Researcher: This site mixes acidic and basic side chains with greasy patches and exposed backbone, so an antibody has to satisfy polar groups while covering hydrophobic ones. The target is a DUF4258 domain-containing protein from Phycisphaerae.

Target sequence: MNTNATRAHSTIRRCIEAERFRLSEHFAKRMDDRGLFWADVLAAIDAPTRFEPDGFDAASRARWIVEGPCADGAPIGIVCAIGRDDAGELTVFVTLYWER

Starting antibody Fv: VH: EVQLVESGPALVKPTQTLTLTCSFSGFSLSTDGVGVSWIRQPPGKALEWLALITYDDGKDYITYSSSLKTRLTISKDTSKSQVVLTMTNMDPVDTATYYCARTDLGTPGAGNPFDLWGRGTLVTVSS VL: QPVLTQPPSASGTPGQRVTISCSGSSSNIDYLPISWYQQVPGTAPKLLIYGNSKRASGVPDRFSGSKSATSASLAISGLQSEDEADYYCAAFHSEGELSAVFGGGTKLTVL

Folding the sequences together gives this model.
């Protein structure tokens, strides 16, 4: 990963560790529909097979594509948005998809 | 069928305010991550982005070209499927074809393309 | 604000391969997804490539995009006379506010 991707990856992990993150309603529903748990999301984020910038969302937050294996090894894709609020950096988990 | 059509005056005198309307169909500006940009092109010159209005989770978001920000206002009327751009204090250097374009801020892996363009409308500012 | 620099012109003969570059002048563009637009003279631009390398619907596979740390490239293989057009790269960026920038454009001539 290049410097920008390494920084973004570190920011997402820091946000997770500090509990400075939010799951969108769509993300939570996708987890339920697929029988995925938070540990599966963490596994993919900790060992990504793909980590790429994906432009910006409507709120000007930088979007990132994270692909990686969930806890049982099945591949998933995650869309994250890195933003800020009054308390500092915040990561929003926007949606979830299969890598195919 | 998805399309955008620009309308407005073909001729504007210097110092006047330009008002352009983008009428679109086949999509909504109440869909998350869907936006409309205005982009202009002086004759024989490069494309220049002017403004974006987009929607996400109950909120509209507006941004402008930093060099033209004080002269631009963008708005929408969702019920009429229209986006309106105003540009104050027109000058002969603002003579250009003006386009509106759908802008994708929601599709994973797409980045932020201008995925559908109107045909454009030529605005001439005579000195 | 980033500047995207393109060569002002490019040329080739039918059947050849041509590449058009798009480079950042003051910063690494590696983290900015690039899109490419084709503008046939007298017509509106149309989306050709998005997300650095993905073809828009209906675009022939002889058009391809690639991205390195400092530049993006549009490649056209099997050049045809209808490929004669202006080509623009573009990206969104944020310096407090979201905005977009276009390259200066490349006029492709098919000899």
């Amino acid at each position: 990963m290049n410097t920008n991707a390494t920084r973004a990856h570190s920011t997402i992990r820091r946000c997770i560790e500090a509990e400075r993150f939010r799951l969108s309603e769509h993300f939570a529903k996708r987890m339920d529909d697929r029988g995925l748990f938070w540990a599966d999301v963490l596994a993919a984020i900790d060992a990504p097979t793909r980590f790429e910038p994906d432009g910006f969302d409507a709120a000007s937050r930088a979007r990132w594509i994270v692909e990686g294996p969930c806890a049982d090894g099945a591949p998933i894709g995650i869309v994250c948005a890195i933003g800020r609020d009054d308390a500092g950096e915040l990561t929003v988990f926007v949606t979830l998809y299969w890598e195919r | 069928e998805v399309q955008l059509v620009e309308s407005g005056p073909a001729l504007v005198k210097p110092t006047q305010t330009l008002t352009l309307t983008c009428s679109f169909s086949g999509f909504s500006l109440s869909t998350d991550g869907v936006g409309v940009s205005w982009i202009r092109q002086p004759p024989g010159k490069a494309l220049e982005w002017l403004a974006l209005i987009t929607y996400d989770d109950g909120k509209d978001y507006i941004t402008y070209s930093s060099s033209l920000k004080t002269r631009l206002t963008i708005s929408k009327d969702t019920s009429k499927s229209q986006v309106v751009l105003t540009m104050t204090n027109m000058d002969p250097v603002d003579t250009a074809t003006y386009y509106c374009a759908r802008t994708d801020l929601g599709t994973p892996g797409a980045g932020n393309p201008f995925d559908l363009w109107g045909r454009g409308t030529l605005v001439t500012v005579s000195s | 604000q980033p500047v995207l620099t393109q060569p002002p012109s490019a040329s080739g003969t039918p059947g050849q391969r041509v590449t058009i570059s798009c480079s950042g002048s003051s910063s690494n563009i590696d983290y900015l997804p690039i899109s490419w637009y084709q503008q046939v003279p007298g017509t509106a631009p149309k989306l050709l490539i998005y997300g650095n390398s993905k073809r828009a619907s209906g675009v022939p596979d002889r058009f391809s995009g690639s991205k390195s740390a400092t530049s993006a490239s549009l490649a056209i293989s099997g050049l045809q006379s209808e490929d004669e057009a202006d080509y623009y790269c573009a990206a969104f960026h944020s310096e407090g506010e979201l905005s977009a920038v276009f390259g200066g454009g490349t006029k492709l001539t098919v000899l």

Modeller: Every structure and outcome here is predicted, and none is measured. Numbering runs sequentially along each chain, rather than by an antibody scheme. At the start, heavy-chain CDR-H3 hydrogen-bonds to target Asp54, Phe56 and Arg63, CDR-H2 rests on target Ala58 and Ala59, and light-chain CDR-L3 covers target Phe56.

Researcher: The first candidate combines heavy-chain Leu105→Trp and Asn112→Ser with light-chain Ser94→Asp. Leu105 lies against target Asp57, Asn112 hydrogen-bonds to the target's Phe56 backbone, and Ser94 touches Phe56. What happens?

Modeller: Predicted affinity decreases sharply. Trp105 spreads over target Phe56 to Ala58 and Asp94 still touches Phe56, but Ser112 loses the hydrogen bond, as does heavy-chain Ala110 with target Asp54. Those losses may outweigh the extra packing.

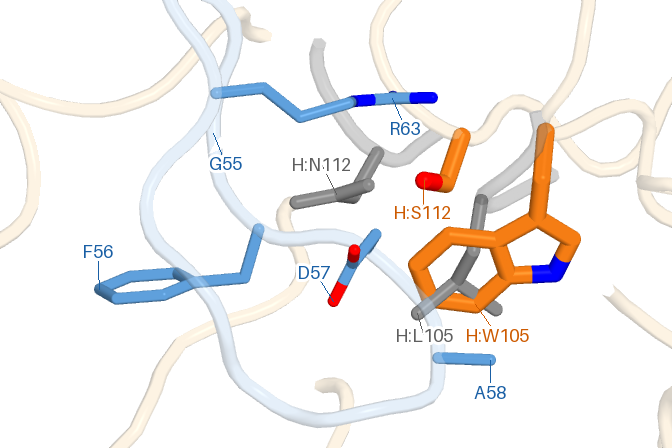
Heavy-chain Leu105→Trp and Asn112→Ser near target Phe56, Asp57 and Arg63, with old side chains gray, new ones orange and target residues blue. Throughout, dashed lines are the polar contacts of just the one model drawn; the discussion ignores those that don't recur across predictions.

Researcher: What about light-chain His93→Tyr, where the histidine only grazes target Phe56?

Modeller: Predicted affinity is essentially unchanged, so the starting design stays the running best. Tyrosine also just grazes Phe56, suggesting that this position is peripheral.

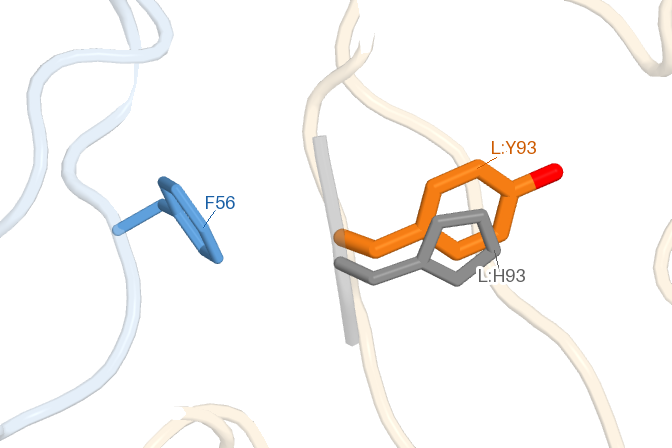
Light-chain His93→Tyr beside target Phe56.

Researcher: Take heavy-chain Asp56→Glu, Tyr61→Ile and Gly109→Leu. Asp56 brushes target Ala58, Tyr61 covers Ala58 and Ala59, and Gly109 bonds to target Asp54 through its backbone.

Modeller: Predicted affinity increases, and all three enter the running best. Leu109 keeps the backbone bond and reaches target Ile65, Val79 and Tyr97, a hydrophobic patch on the strands. Glu56 covers both alanines and forms a salt bridge with target Arg61, despite the like charge of target Asp57 nearby. Ile61 retains only Ala59. The new packing and salt bridge plausibly help, but their shares cannot be separated.

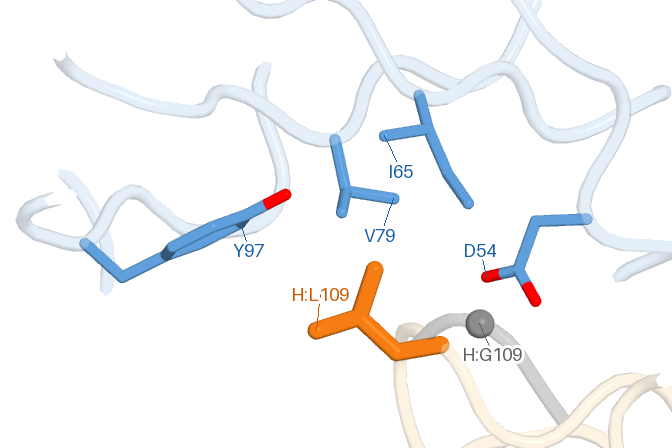
Heavy-chain Gly109→Leu with target Asp54, Ile65, Val79 and Tyr97.

Researcher: And heavy-chain Pro113→Leu? That CDR-H3 proline has no lasting contact with the target.

Modeller: It joins the running best, because predicted affinity increases. Leucine makes no lasting contact either, though light-chain Leu98 gains a backbone hydrogen bond to target Ser60. Removing proline's constraint may let the loops settle differently, but local contacts do not explain the gain.

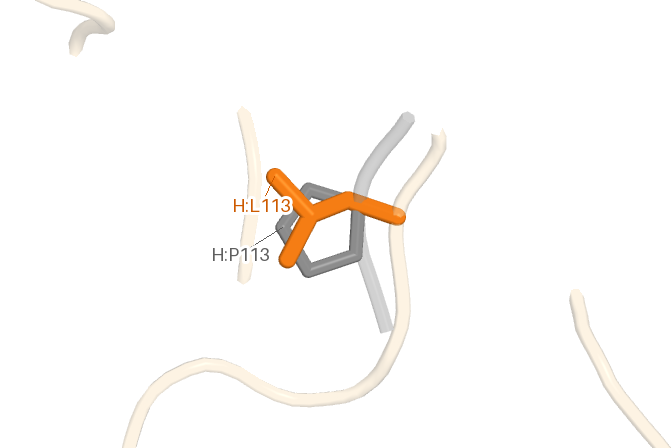
Heavy-chain Pro113→Leu, with no target residue close enough to draw.

Researcher: Consider heavy-chain Leu109→Ile, Gly111→Glu and Asn112→Asp. Leu109 covers the hydrophobic patch, Gly111 makes backbone bonds to target Asp54 and Arg63, and Asn112 bonds to the target's Phe56 backbone.

Modeller: There is a steep decrease in predicted affinity, and no reliable bound structure emerges. Two new carboxylates near target Asp54 could be repelled, and position 111 may lack room for a side chain.

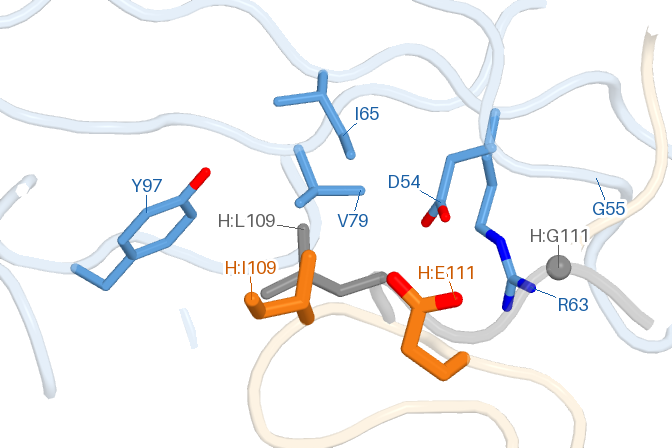
Heavy-chain Leu109→Ile and Gly111→Glu with target Asp54, Arg63, Ile65, Val79 and Tyr97.

Researcher: How about heavy-chain Gly33→Leu and Leu105→Phe with light-chain Asp30→Glu? Gly33 skims target Ala58, Leu105 rests on it and bonds to target Arg63 by its backbone, and Asp30 brushes target Asn2, Asn4 and Pro53.

Modeller: Predicted affinity decreases greatly. Leu33 reaches target His26, Phe105 adds contact with target Asp57, and Glu30 makes no stable contact. Meanwhile heavy-chain Glu56 leaves the target alanines, and heavy-chain Asp57 loses a salt bridge to target Arg61. The added bulk may displace CDR-H2.

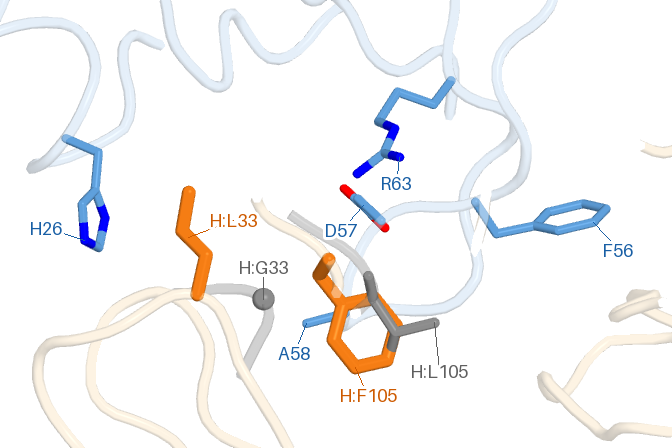
Heavy-chain Leu105→Phe and Gly33→Leu near target His26, Asp57 and Ala58, with the old binder laid onto the new pose.

Researcher: Light-chain Phe92 now makes only glancing contact with target Phe56. What does Phe92→Met do?

Modeller: Predicted affinity holds about level, and the mutation is not kept. Methionine makes the same glancing contact, so the aromatic ring seems dispensable here.

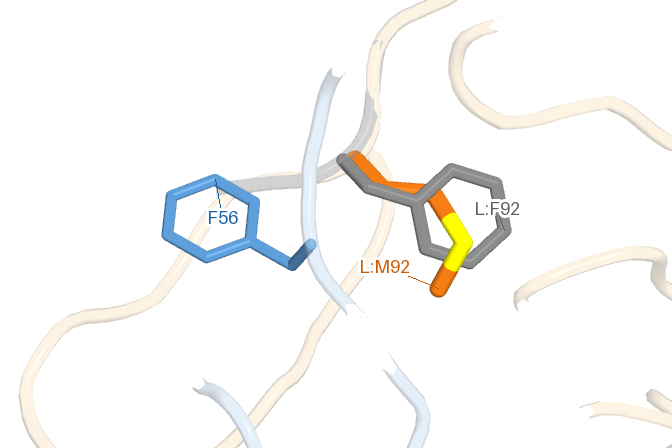
Light-chain Phe92→Met beside target Phe56.

Researcher: Another candidate has heavy-chain Glu56→Leu and Leu109→Phe with light-chain Asp30→Ser. Glu56 pairs with target Arg61, Leu109 sits on the hydrophobic patch, and Asp30 lightly touches the target's N-terminal end.

Modeller: The decrease in predicted affinity is large. Phe109 keeps leucine's contacts and Ser30 remains marginal. Leu56 lies against target Asp57, Ala58 and Ala59 but cannot form the salt bridge. That is the clearest loss, though the other mutations may contribute.

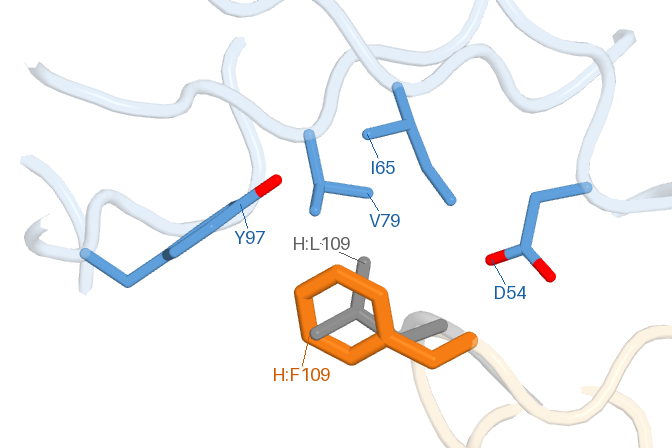
Heavy-chain Leu109→Phe with target Asp54, Ile65, Val79 and Tyr97.

Researcher: What of heavy-chain Asp57→Ser with light-chain Phe92→Lys and Leu98→Phe? Asp57 forms salt bridges with target Arg22 and Arg61, Phe92 grazes target Phe56, and Leu98 presses against that ring.

Modeller: Predicted affinity decreases heavily, with no trustworthy pose to inspect. Serine gives up the charge that matches the arginines, while lysine and phenylalanine alter the surroundings of target Phe56. Any of these could be responsible.

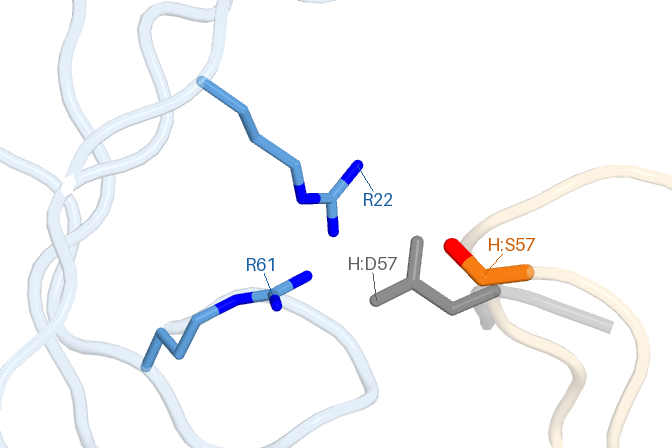
Heavy-chain Asp57→Ser with target Arg22 and Arg61, the variant laid onto the earlier design's pose.

Researcher: In light-chain CDR-L1, take Asp30→Asn and Ile34→Val. Asp30 brushes target Asn2, Asn4 and Pro53, and Ile34 makes no persistent contact.

Modeller: This pair increases predicted affinity and is carried forward. Neither new residue holds on to the target, but light-chain Tyr31 and Pro33 gain contact with target Pro53, while light-chain Leu98 loses its bond to target Ser60. A small repositioning of CDR-L1 may account for the gain.

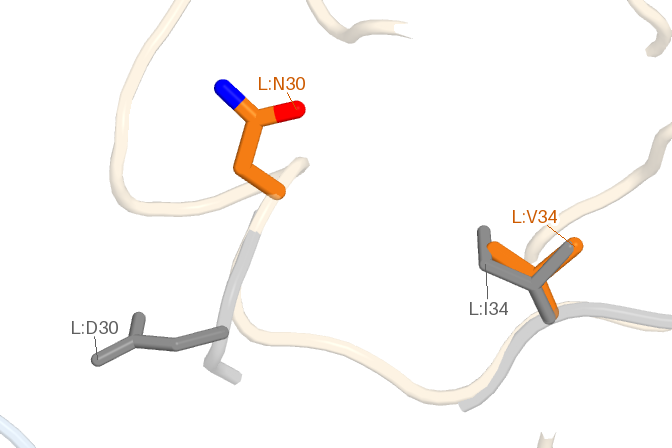
Light-chain Asp30→Asn and Ile34→Val, with the old binder laid onto the new pose and no target residue close enough to draw.

Researcher: Now heavy-chain Ala110→Leu and Gly111→Ala with light-chain Leu32→Phe. Both heavy-chain residues bond to target Asp54 through their backbones, and Leu32 leans on target Phe56.

Modeller: Predicted affinity decreases substantially, and the complex is no longer modelled with confidence. All three mutations enlarge residues already close to the target, so crowding is a reasonable guess.

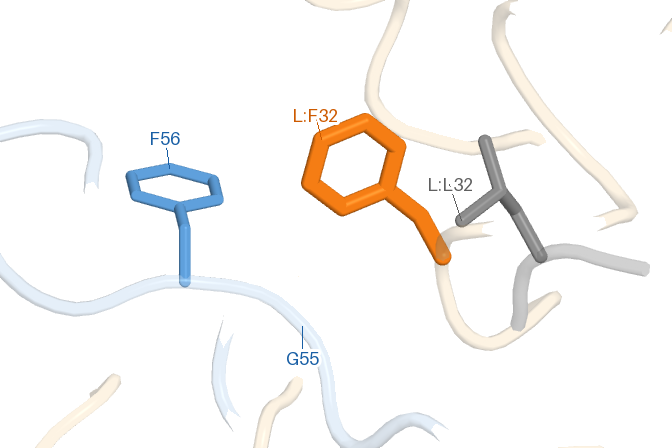
Light-chain Leu32→Phe beside target Gly55 and Phe56.

Researcher: And heavy-chain Gly111→Asp with light-chain Ser94→Ala and Leu98→Trp? Gly111 links target Asp54 and Arg63, Ser94 hydrogen-bonds to target Ser60, and both light-chain residues touch target Phe56.

Modeller: A large decrease in predicted affinity follows, without a dependable pose. Alanine lacks serine's hydroxyl, and tryptophan may be too bulky. Glu, Ala and Asp at heavy-chain 111 all accompany a lost pose, which suggests a need for glycine, although none appears alone.

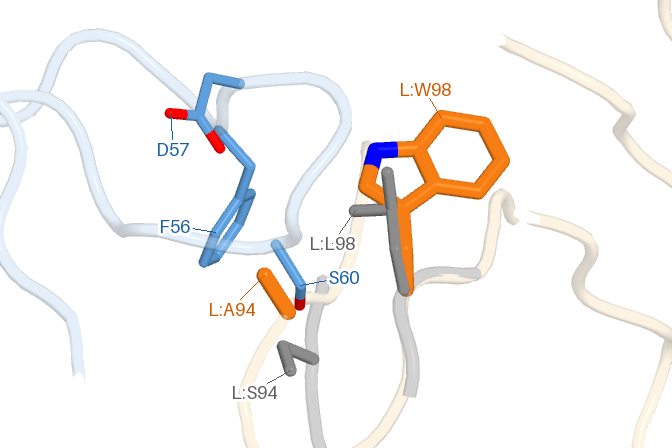
Light-chain Ser94→Ala and Leu98→Trp near target Phe56, Asp57 and Ser60, the variant laid onto the earlier design's pose.

Researcher: What about heavy-chain Glu56→Tyr and Asn112→Gln? Glu56 pairs with target Arg61, while Asn112 lies on target Gly55 and bonds to the Phe56 backbone.

Modeller: Predicted affinity decreases markedly. Tyr56 hydrogen-bonds to target Asp57 and Gln112 adds a bond to the target's Asp54 backbone, yet Glu56's salt bridge is gone. As with leucine at 56, that loss may matter more than the added contacts, though the longer glutamine could also strain CDR-H3.

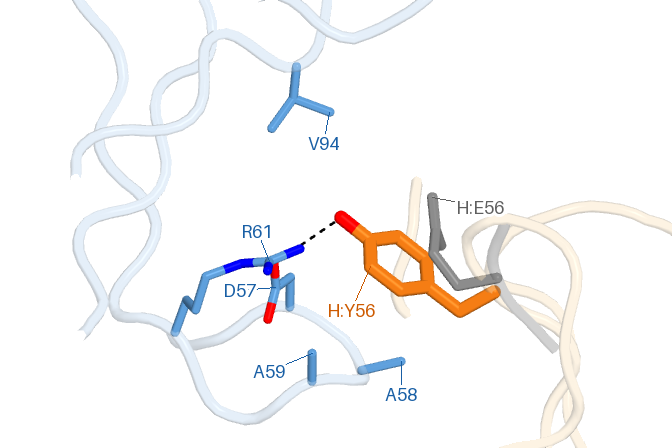
Heavy-chain Glu56→Tyr near target Asp57, Ala58, Ala59 and Arg61, with the old binder laid onto the new pose.

Researcher: Take light-chain Leu98→His by itself. The leucine sits against target Phe56.

Modeller: That one mutation decreases predicted affinity sharply and leaves no credible pose. Together with the Phe and Trp candidates, it suggests that this spot suits an aliphatic side chain better than a flat ring.

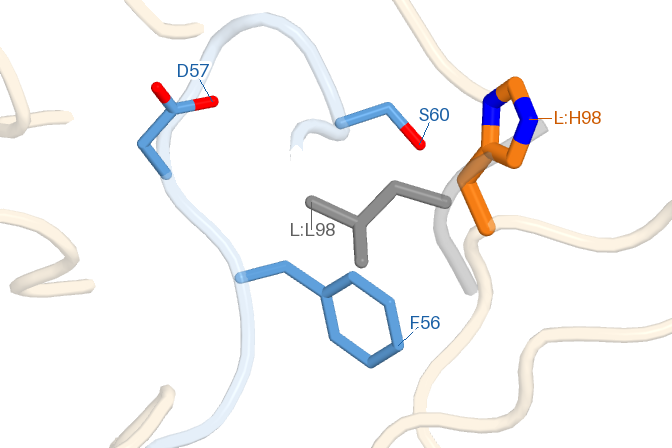
Light-chain Leu98→His near target Phe56, Asp57 and Ser60, the variant laid onto the earlier design's pose.

Researcher: And heavy-chain Ala110→Asp, where the alanine's backbone bonds to target Asp54?

Modeller: Predicted affinity decreases steeply, and the binding pose becomes uncertain. A carboxylate beside Asp54 would probably be repelled. Size may matter too, since the candidate with leucine here also loses its pose.

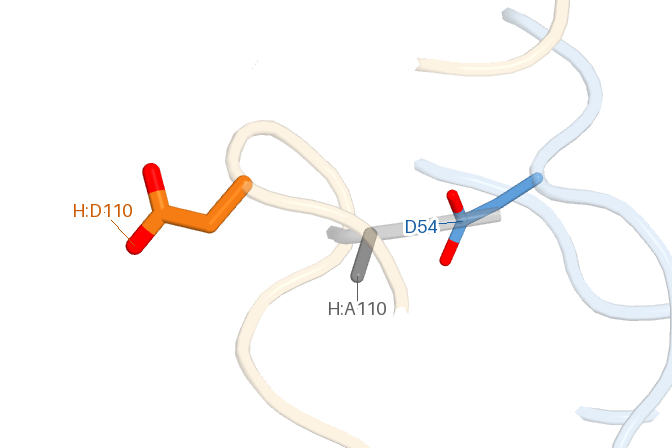
Heavy-chain Ala110→Asp beside target Asp54.

Researcher: Which design comes out best overall?

Modeller: The one with heavy-chain Asp56→Glu, Tyr61→Ile, Gly109→Leu and Pro113→Leu, plus light-chain Asp30→Asn and Ile34→Val. Its predicted affinity is far above the starting design's, and its interface is modelled confidently.

Final design: VH: EVQLVESGPALVKPTQTLTLTCSFSGFSLSTDGVGVSWIRQPPGKALEWLALITYEDGKDIITYSSSLKTRLTISKDTSKSQVVLTMTNMDPVDTATYYCARTDLGTPLAGNLFDLWGRGTLVTVSS VL: QPVLTQPPSASGTPGQRVTISCSGSSSNINYLPVSWYQQVPGTAPKLLIYGNSKRASGVPDRFSGSKSATSASLAISGLQSEDEADYYCAAFHSEGELSAVFGGGTKLTVL

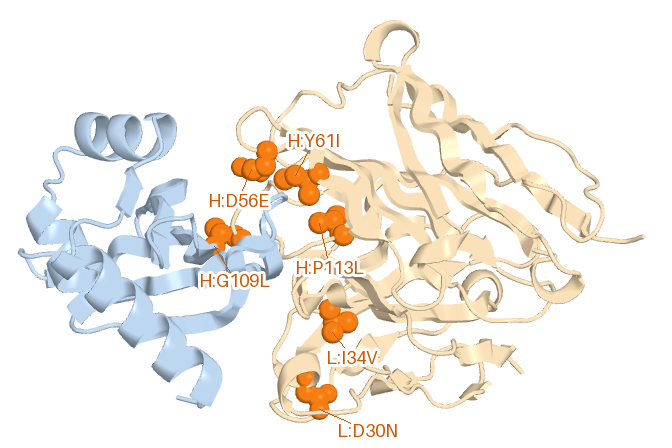
The whole final complex, with the target pale blue, the binder pale orange and side chains that differ from the start as orange spheres.

Researcher: So what does this target want from a binder?

Modeller: The predictions favor a CDR-H3 whose backbone hydrogen-bonds to target Asp54 and Arg63, with small heavy-chain Ala110 and Gly111, and Asn112 bonding to the target's Phe56 backbone. They favor heavy-chain Leu109 on the Ile65, Val79 and Tyr97 patch, acidic heavy-chain residues at 56 and 57 facing target Arg61, and light-chain Leu98 against target Phe56. Positions without direct contact, such as heavy-chain 113, can also help.

They argue against acids or bulk beside target Asp54, rings at light-chain 98, and trading the Arg61 salt bridges for neutral contacts. Large aromatics at heavy-chain 105 also look unfavorable. The evidence is firmest at light-chain 98 and heavy-chain 110, where single mutations isolate the effect.